Mutating a minibinder against CtsR

The target is the transcriptional regulator CtsR from Bacillota.

Target sequence: MAQLSDTIERFIKELMEEDAQIELKRNELAQHFGCAPSQINYVLATRFSVDHGYIIESRRGGGGFVRIVRMTHPGGSTLLDALLNRVGTEIDEESANAIIVLLFERKLITKNEAMLMRSAVAKNALALPVSAKNVLRAAVMRNMLSQVFRNLEEDSRHDV

Starting binder: SRRRVRRLFRRVLRALRRLKREYPGIPDSDPRVQRLVEEFRAIAEAHRDEIDPEELLHQARVLIYYLGGPSAAADEFVAEYQ

Backbone model:
Amino acid sequence: MAQLSDTIERFIKELMEEDAQIELKRNELAQHFGCAPSQINYVLATRFSVDHGYIIESRRGGGGFVRIVRMTHPGGSTLLDALLNRVGTEIDEESANAIIVLLFERKLITKNEAMLMRSAVAKNALALPVSAKNVLRAAVMRNMLSQVFRNLEEDSRHDV
Amino acid sequence: SRRRVRRLFRRVLRALRRLKREYPGIPDSDPRVQRLVEEFRAIAEAHRDEIDPEELLHQARVLIYYLGGPSAAADEFVAEYQ
Repeated sequence: MAQLSDTIERFIKELMEEDAQIELKRNELAQHFGCAPSQINYVLATRFSVDHGYIIESRRGGGGFVRIVRMTHPGGSTLLDALLNRVGTEIDEESANAIIVLLFERKLITKNEAMLMRSAVAKNALALPVSAKNVLRAAVMRNMLSQVFRNLEEDSRHDV
Repeated sequence: SRRRVRRLFRRVLRALRRLKREYPGIPDSDPRVQRLVEEFRAIAEAHRDEIDPEELLHQARVLIYYLGGPSAAADEFVAEYQ
């Protein structure tokens, strides 16, 4: 029923609160609400889509987890702000690549741009002590993401 | 005031989430869990006259979720404060 979908949607938003992202297990949500897992998938697909300002990420086949990322931060922030918050002060190569793949799958960057971005954040591009690699990778990611969204904004305003 | 009361609930619920993540499988009888549940109840009682019942229901659903219970148990929780 629509009331159950609304209740589930409100619940997930309460779990997220001010956070730009949250990680959930689909089966735990289904068990909590006493509903089929397909109902949870339906709510995620219809209420937490890109059109509603969210990105849904599936990790590499681990445990039925889903990550929900808010494109708009509290206070009217953009998708860029949500991604910058996910990058944080440190990010490992796997997590950085996941963001790059998501941008490509959503057609926000080209294949060539994705390949260049992955090369820039790979461990062999960051010739630093292990303790410093994740901090530098986060800084590189922030610069690339900012430029990607600046380019997208300029392209949308300029059609010549 | 609704924002302030909501923030009080959220602080307790974040602490419960953190405890459950640090100690997976921690029983509800653990004193640390019980203290947080009691704190949640204290906030509800202290602000009984100003809490929107629908808001309390939503916060209680999150509490019950972290305790591993069904969403319907939140309705019983809220009934104490109506």

Every structure and outcome here is a computed prediction, and none has been measured in an experiment.

1. The first mutant carries Pro70→Asp, Ser71→Asp and Glu76→Ala, and its predicted binding is weaker than that of the starting design, our baseline. In the baseline, Ser71 in helix 4 lies against the target's His32 and Phe33 and shares a backbone hydrogen bond with His32. Pro70, in the preceding loop, grazes that histidine, while Glu76 makes no lasting contact. The mutant cannot be placed reliably on the target, perhaps because burying carboxylates beside aromatic rings costs them their water.

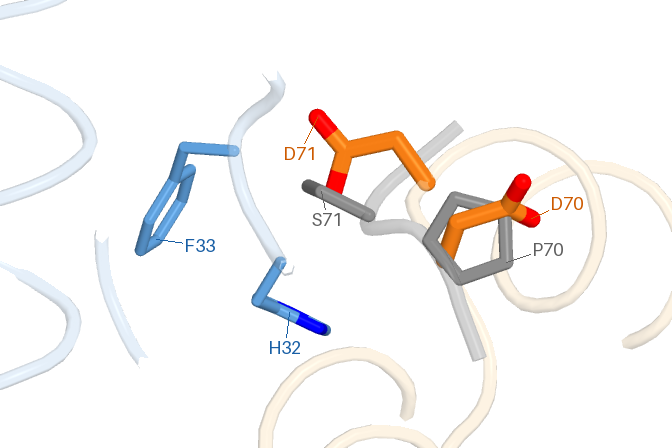
Ser71→Asp and Pro70→Asp near the target's His32 and Phe33, with old side chains in gray, new ones in orange and target residues in blue. These views use one predicted model apiece and draw its polar contacts as dashes; the text goes by what most predictions agree on, which may be fewer bonds.

2. With Arg10→Gln, Arg61→Val and Ile64→Leu, computed binding goes down. The binder's Arg10, in helix 1, normally forms a salt bridge with the target's Glu17 and a hydrogen bond to the backbone of Glu14. In helix 3, Arg61 rests on the target's Thr7 and Phe11, and Ile64 on His32. The mutant's position is uncertain, but glutamine cannot form a salt bridge, and valine lacks arginine's reach.

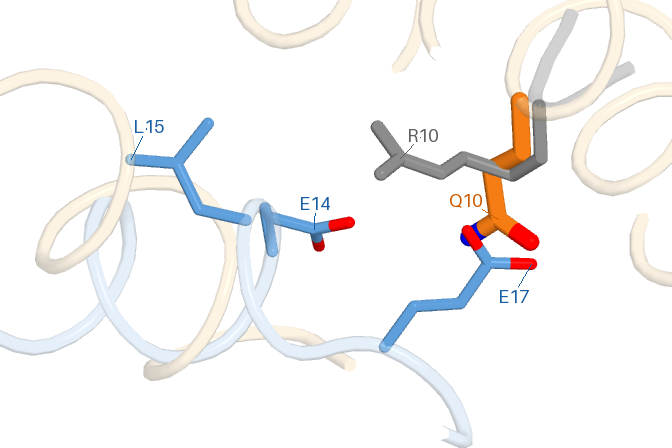
Arg10→Gln beside the target's Glu14, Leu15 and Glu17, with the mutant overlaid on the baseline's pose.

3. Arg10→His, Ile64→Tyr and Ser71→Gln together come out behind in the prediction, with no dependable binding mode. Histidine is mostly neutral, so it is probably a poor substitute for arginine opposite the target's Glu17. The other two mutations add bulk where the binder meets the target's His32, and crowding there could also contribute.

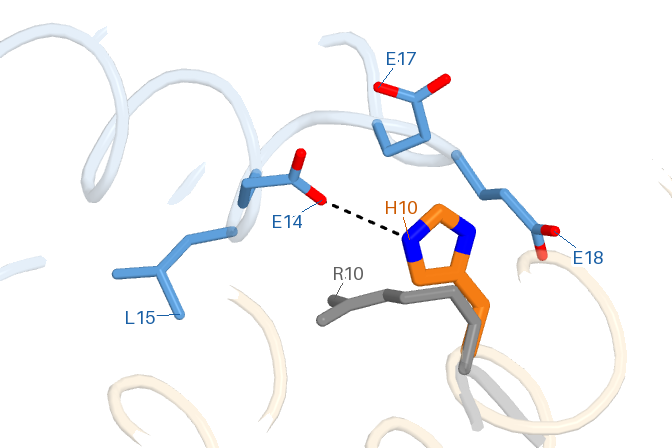
Arg10→His with the target's Glu14, Leu15, Glu17 and Glu18.

4. Next come Arg17→Ser, Ile64→His and Tyr66→Val, and predicted binding is weaker. In the baseline, Arg17 pairs with the target's Asp19, Ile64 touches His32 and Tyr66 covers Leu15. No clear arrangement emerges for the mutant. Losing a charge and shortening a side chain over a hydrophobic residue are both plausible costs, though they cannot be separated from the change at position 64.

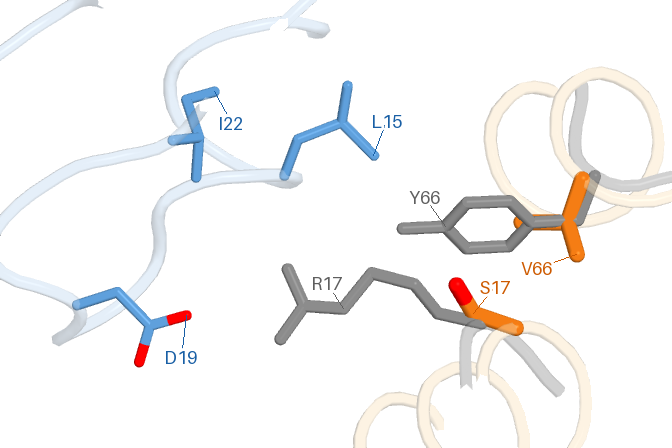
Arg17→Ser and Tyr66→Val with the target's Leu15, Asp19 and Ile22.

5. The mutant with His58→Asn, Val62→Ile and Pro70→Thr comes out ahead in the prediction and becomes the baseline. Ile62 keeps valine's contacts with the target's Phe11 and Leu15 and also reaches Glu14, so its extra carbon may fill the space better. Asn58 only brushes the target's Arg10, whereas histidine lay against both Arg10 and Glu14. Thr70 lightly touches the target's Gln31 and His32. Elsewhere, the binder's Arg6 gains a salt bridge to Glu17, while its Arg14 and Glu55 lose theirs to the target's Glu17 and Arg10, respectively. The gain belongs to the three mutations as a set.

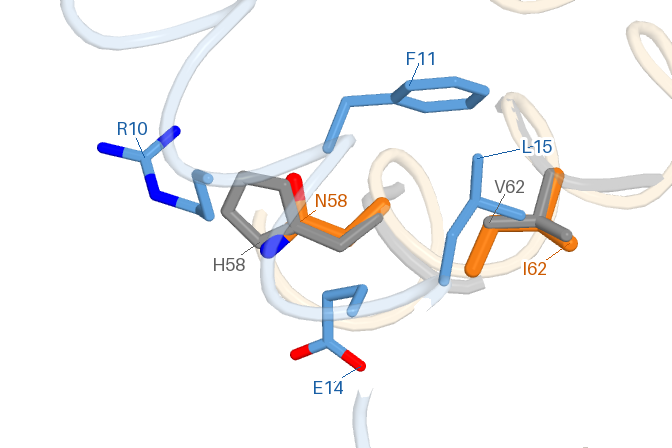
Val62→Ile and His58→Asn with the target's Arg10, Phe11, Glu14 and Leu15.

6. Combining Arg6→Glu, Ile62→Trp and Ile64→Arg sends computed binding down sharply. Arg6 had paired with the target's Glu14 and Glu17, which would be expected to repel a glutamate. Tryptophan may be too large for isoleucine's place among the target's Phe11, Glu14 and Leu15, and Arg64 puts a charge where there was a light nonpolar touch on His32. These remain inferences, since the mutant has no trustworthy placement.

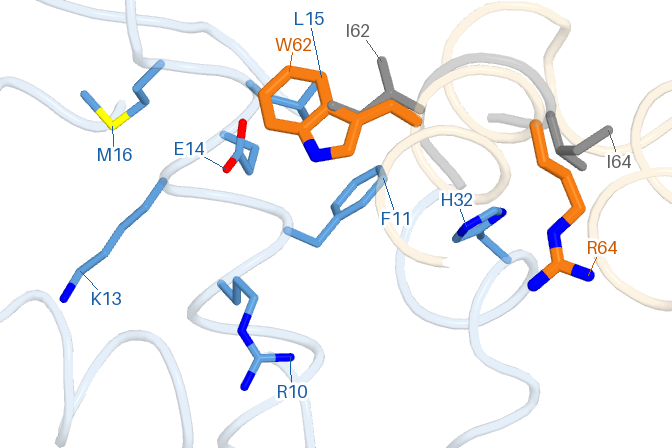
Ile62→Trp and Ile64→Arg near the target's Phe11, Glu14, Leu15 and His32, with the mutant overlaid on the baseline's pose.

7. For Arg6→Glu, Arg17→Lys and Tyr65→Asn, predicted binding is much weaker, and the complex is left undefined. The baseline's Tyr65, in helix 3, nestles among the target's Phe11, Leu15, Glu28, Leu29 and His32. A small, polar asparagine would probably leave this largely hydrophobic pocket unfilled. The charge reversal at position 6 may add to the loss, while Lys17 at least keeps a positive charge for the target's Asp19.

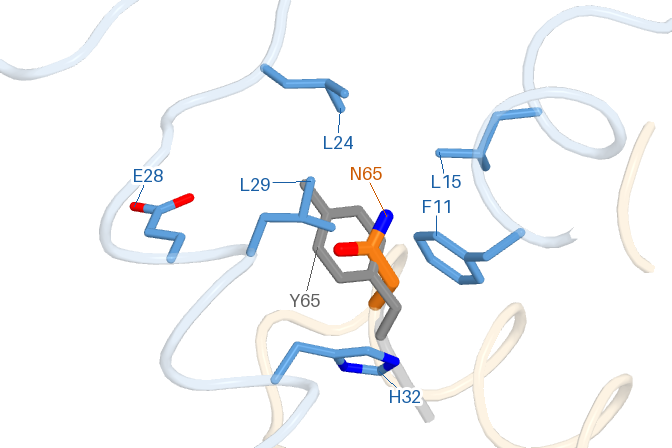
Tyr65→Asn among the target's Phe11, Leu15, Leu24, Glu28, Leu29 and His32.

8. Glu45→Ala, Tyr65→Phe and Phe77→Leu make predicted binding stronger, and all three pass into the baseline. Phe65 keeps the contacts with the target's Phe11, Glu28, Leu29 and His32, and touches Leu24 in place of Leu15. A ring without a hydroxyl may suit these nonpolar surroundings better. The binder's Arg10 also gains a salt bridge with Glu18, and Asn58 a hydrogen bond to the backbone of the target's Arg10. Positions 45 and 77 make no steady contact before or after, although they could act through the binder's fold.

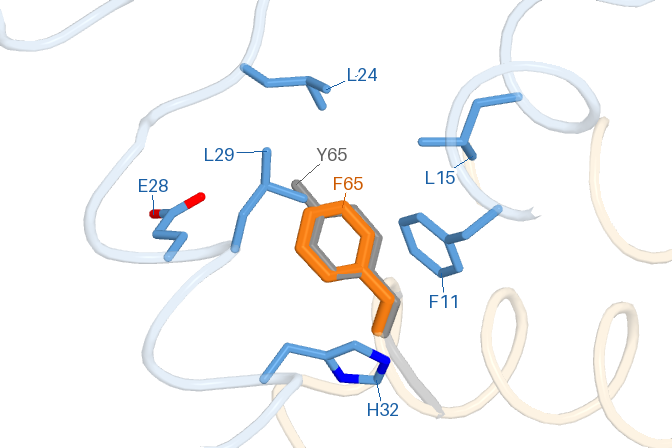
Tyr65→Phe among the target's Phe11, Leu15, Leu24, Glu28, Leu29 and His32.

9. A mutant bearing Glu55→Asp, Asn58→His and Ser71→Asp falls far behind in the prediction and finds no convincing placement. Asp55 keeps the negative charge that already sat near the target's Glu14. Restoring His58 removes the asparagine that bonded to the backbone of the target's Arg10, although histidine was compatible with the starting complex. Aspartate at position 71, beside the target's His32, is a suspect shared with the first mutant.

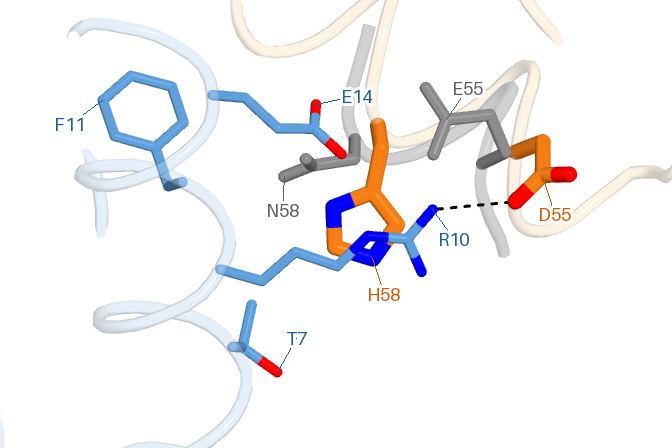
Asn58→His and Glu55→Asp with the target's Thr7, Arg10, Phe11 and Glu14.

10. Computed binding drops steeply with Arg10→Gln, Arg61→Tyr and Ser71→Lys. The binder's Arg10 has been forming salt bridges with the target's Glu14 and Glu18, which glutamine cannot replace. A rigid tyrosine may not follow Arg61's path across the target's Thr7 and Phe11, and lysine is much longer than the serine beside His32. With the mutant's pose unresolved, any of these could be responsible.

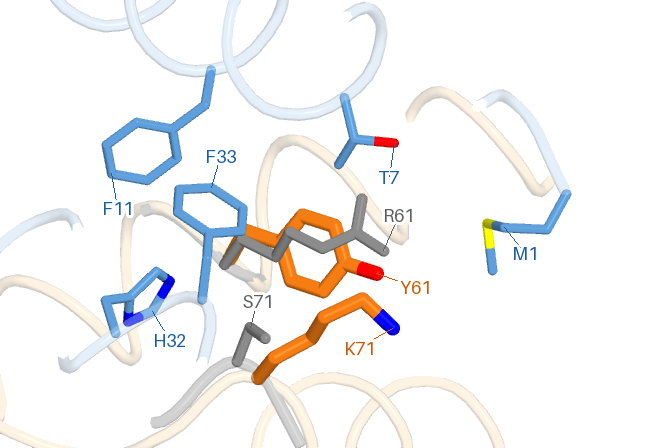
Arg61→Tyr and Ser71→Lys with the target's Thr7, Phe11, His32 and Phe33.

11. Arg6→Asp comes with two reversions, Ile62→Val and Phe65→Tyr, and predicted binding is weaker. Asp6 makes no lasting contact where arginine paired with the target's Glu14 and Glu17, and the binder's Arg10 lets go of Glu18. Val62 touches the same residues as isoleucine. Tyr65 regains the target's Leu15 but loses Leu24 and Glu28. The complex is still modelled despite an acid at position 6, which suggests that the accompanying mutations mattered in mutants 6 and 7.

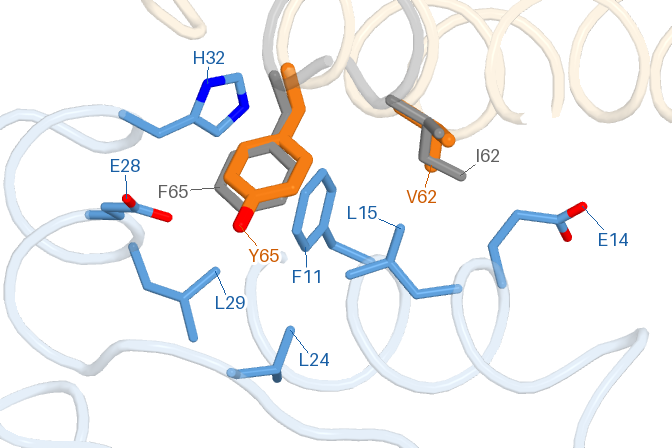
Phe65→Tyr and Ile62→Val with the target's Phe11, Glu14, Leu15, Leu24, Glu28, Leu29 and His32.

12. With Glu54→Asp, Gln59→Phe and Ser71→Ala, computed binding goes up, giving a new baseline. Ala71 gives up serine's extra hydrogen bond to the backbone of the target's His32, but keeps the backbone-to-backbone bond and now lies against Phe33 as well. A methyl group plausibly suits these two rings. Phe59, in helix 3, rests on the target's Glu14 without the hydrogen bond that glutamine made, and position 54 stays clear of the target. The binder's Arg10 also loses Glu18, so the contacts explain this gain only in part.

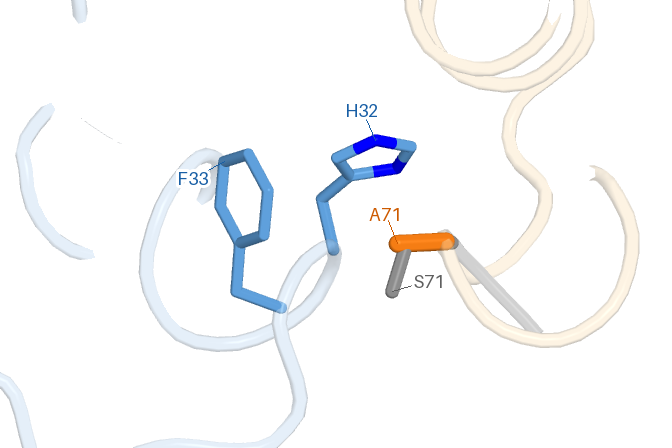
Ser71→Ala beside the target's His32 and Phe33.

13. Predicted binding is far weaker after Arg14→Lys, Phe59→Trp and Arg61→Gln, and no reliable complex appears. In the baseline, Arg14 pairs with the target's Glu18 and Phe59 leans on Glu14. Arg61 spans the target's Thr7 and Phe11 while its backbone bonds to His32. Lysine keeps the charge, so the likelier causes are tryptophan's bulk or glutamine's shorter, uncharged side chain.

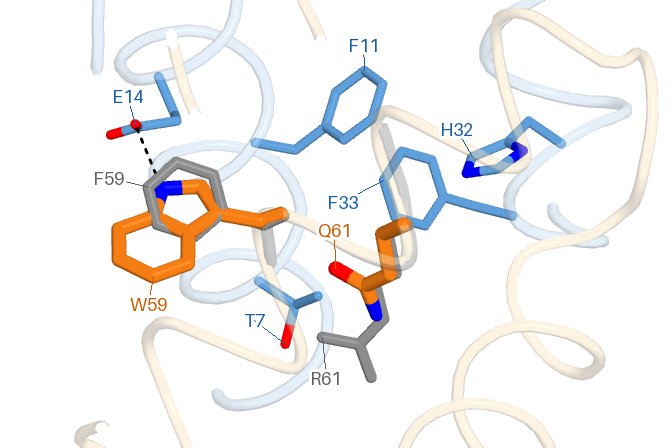
Arg61→Gln and Phe59→Trp with the target's Thr7, Phe11, Glu14, His32 and Phe33.

14. Ile64→Thr, Phe65→Glu and Ala71→Asn leave the mutant a long way behind in the prediction, without a credible binding mode. All three replace nonpolar side chains around the target's His32 with polar ones. Glu65 looks especially costly, because it would put a negative charge against the target's Phe11 and Leu29 and next to the like-charged Glu28.

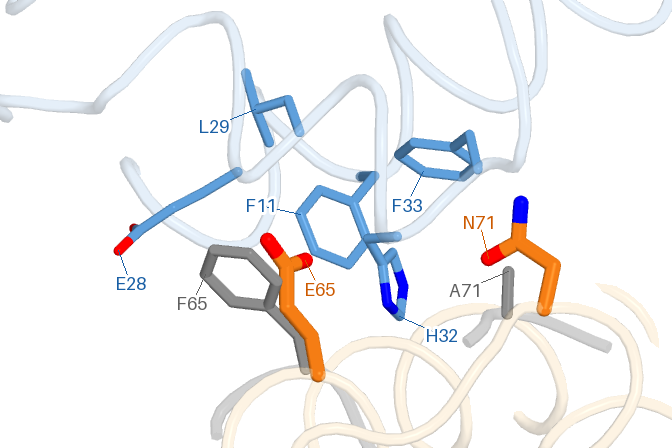
Phe65→Glu and Ala71→Asn with the target's Phe11, Glu28, Leu29, His32 and Phe33, with the mutant overlaid on the baseline's pose.

15. Under Ile64→Val, Thr70→Tyr and Ala71→Arg, computed binding goes down by a wide margin. Val64 still meets the target's His32, and Tyr70 settles against Gln31, which threonine only skimmed. Arg71 keeps alanine's contacts and adds a hydrogen bond to the backbone of the target's Phe33, while Arg61 loses its backbone bond to His32. The contacts do not account for so large a drop.

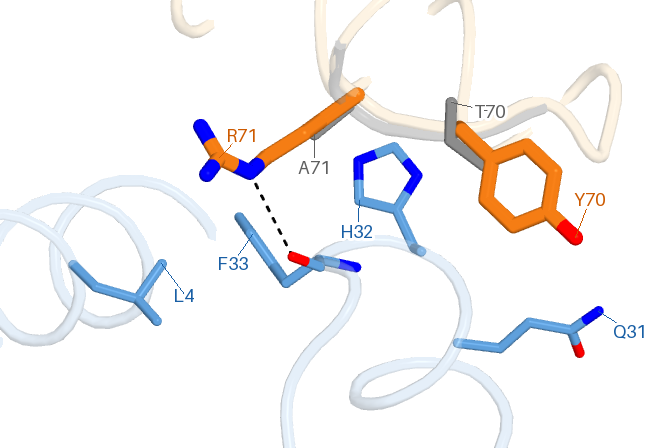
Ala71→Arg and Thr70→Tyr with the target's Leu4, Gln31, His32 and Phe33.

The best design overall is mutant 12, with a confidently modelled interface and much stronger predicted binding than the start. It carries His58→Asn, Val62→Ile and Pro70→Thr from mutant 5, Glu45→Ala, Tyr65→Phe and Phe77→Leu from mutant 8, and its own Glu54→Asp, Gln59→Phe and Ser71→Ala.

Final binder: SRRRVRRLFRRVLRALRRLKREYPGIPDSDPRVQRLVEEFRAIAAAHRDEIDPDELLNFARILIFYLGGTAAAADELVAEYQ

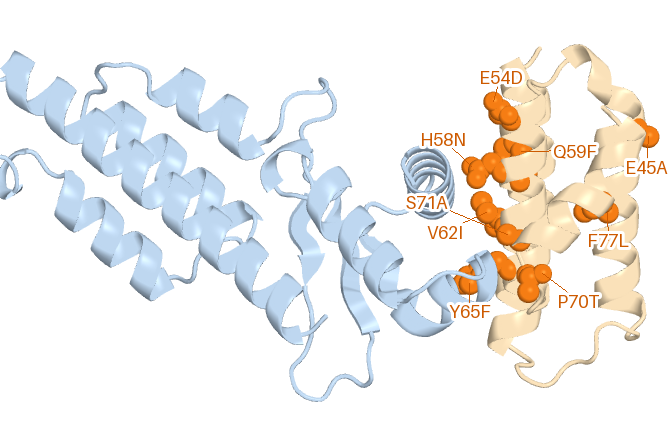
The final complex, with the target in pale blue, the binder in pale orange and side chains that differ from the start as orange spheres.

Because mutations always came in groups, preferences at single positions are inferences. The predictions favor a binder whose helix 3 covers the target's Phe11, Leu15, Leu29 and His32 with well-fitted hydrophobic side chains: Ile62, Ile64, Phe65 and Tyr66. Alongside them, Arg61 lies across the target's Thr7 and Phe11, Phe59 rests on Glu14, and Asn58 bonds to the backbone of the target's Arg10 and Phe11. Position 71 fares best as a small residue, alanine in the best design, where it and Gly69 make backbone hydrogen bonds to His32. In helix 1, the predictions favor arginines at 10, 14 and 17, facing the target's acidic Glu14, Glu17, Glu18 and Asp19.

The changes to avoid are those found only in mutants with weaker predicted binding: an acid at 6, loss of arginine at 10 or 61, tryptophan at 59 or 62, replacement of Ile64, asparagine or glutamate at 65, and anything larger than serine at 71.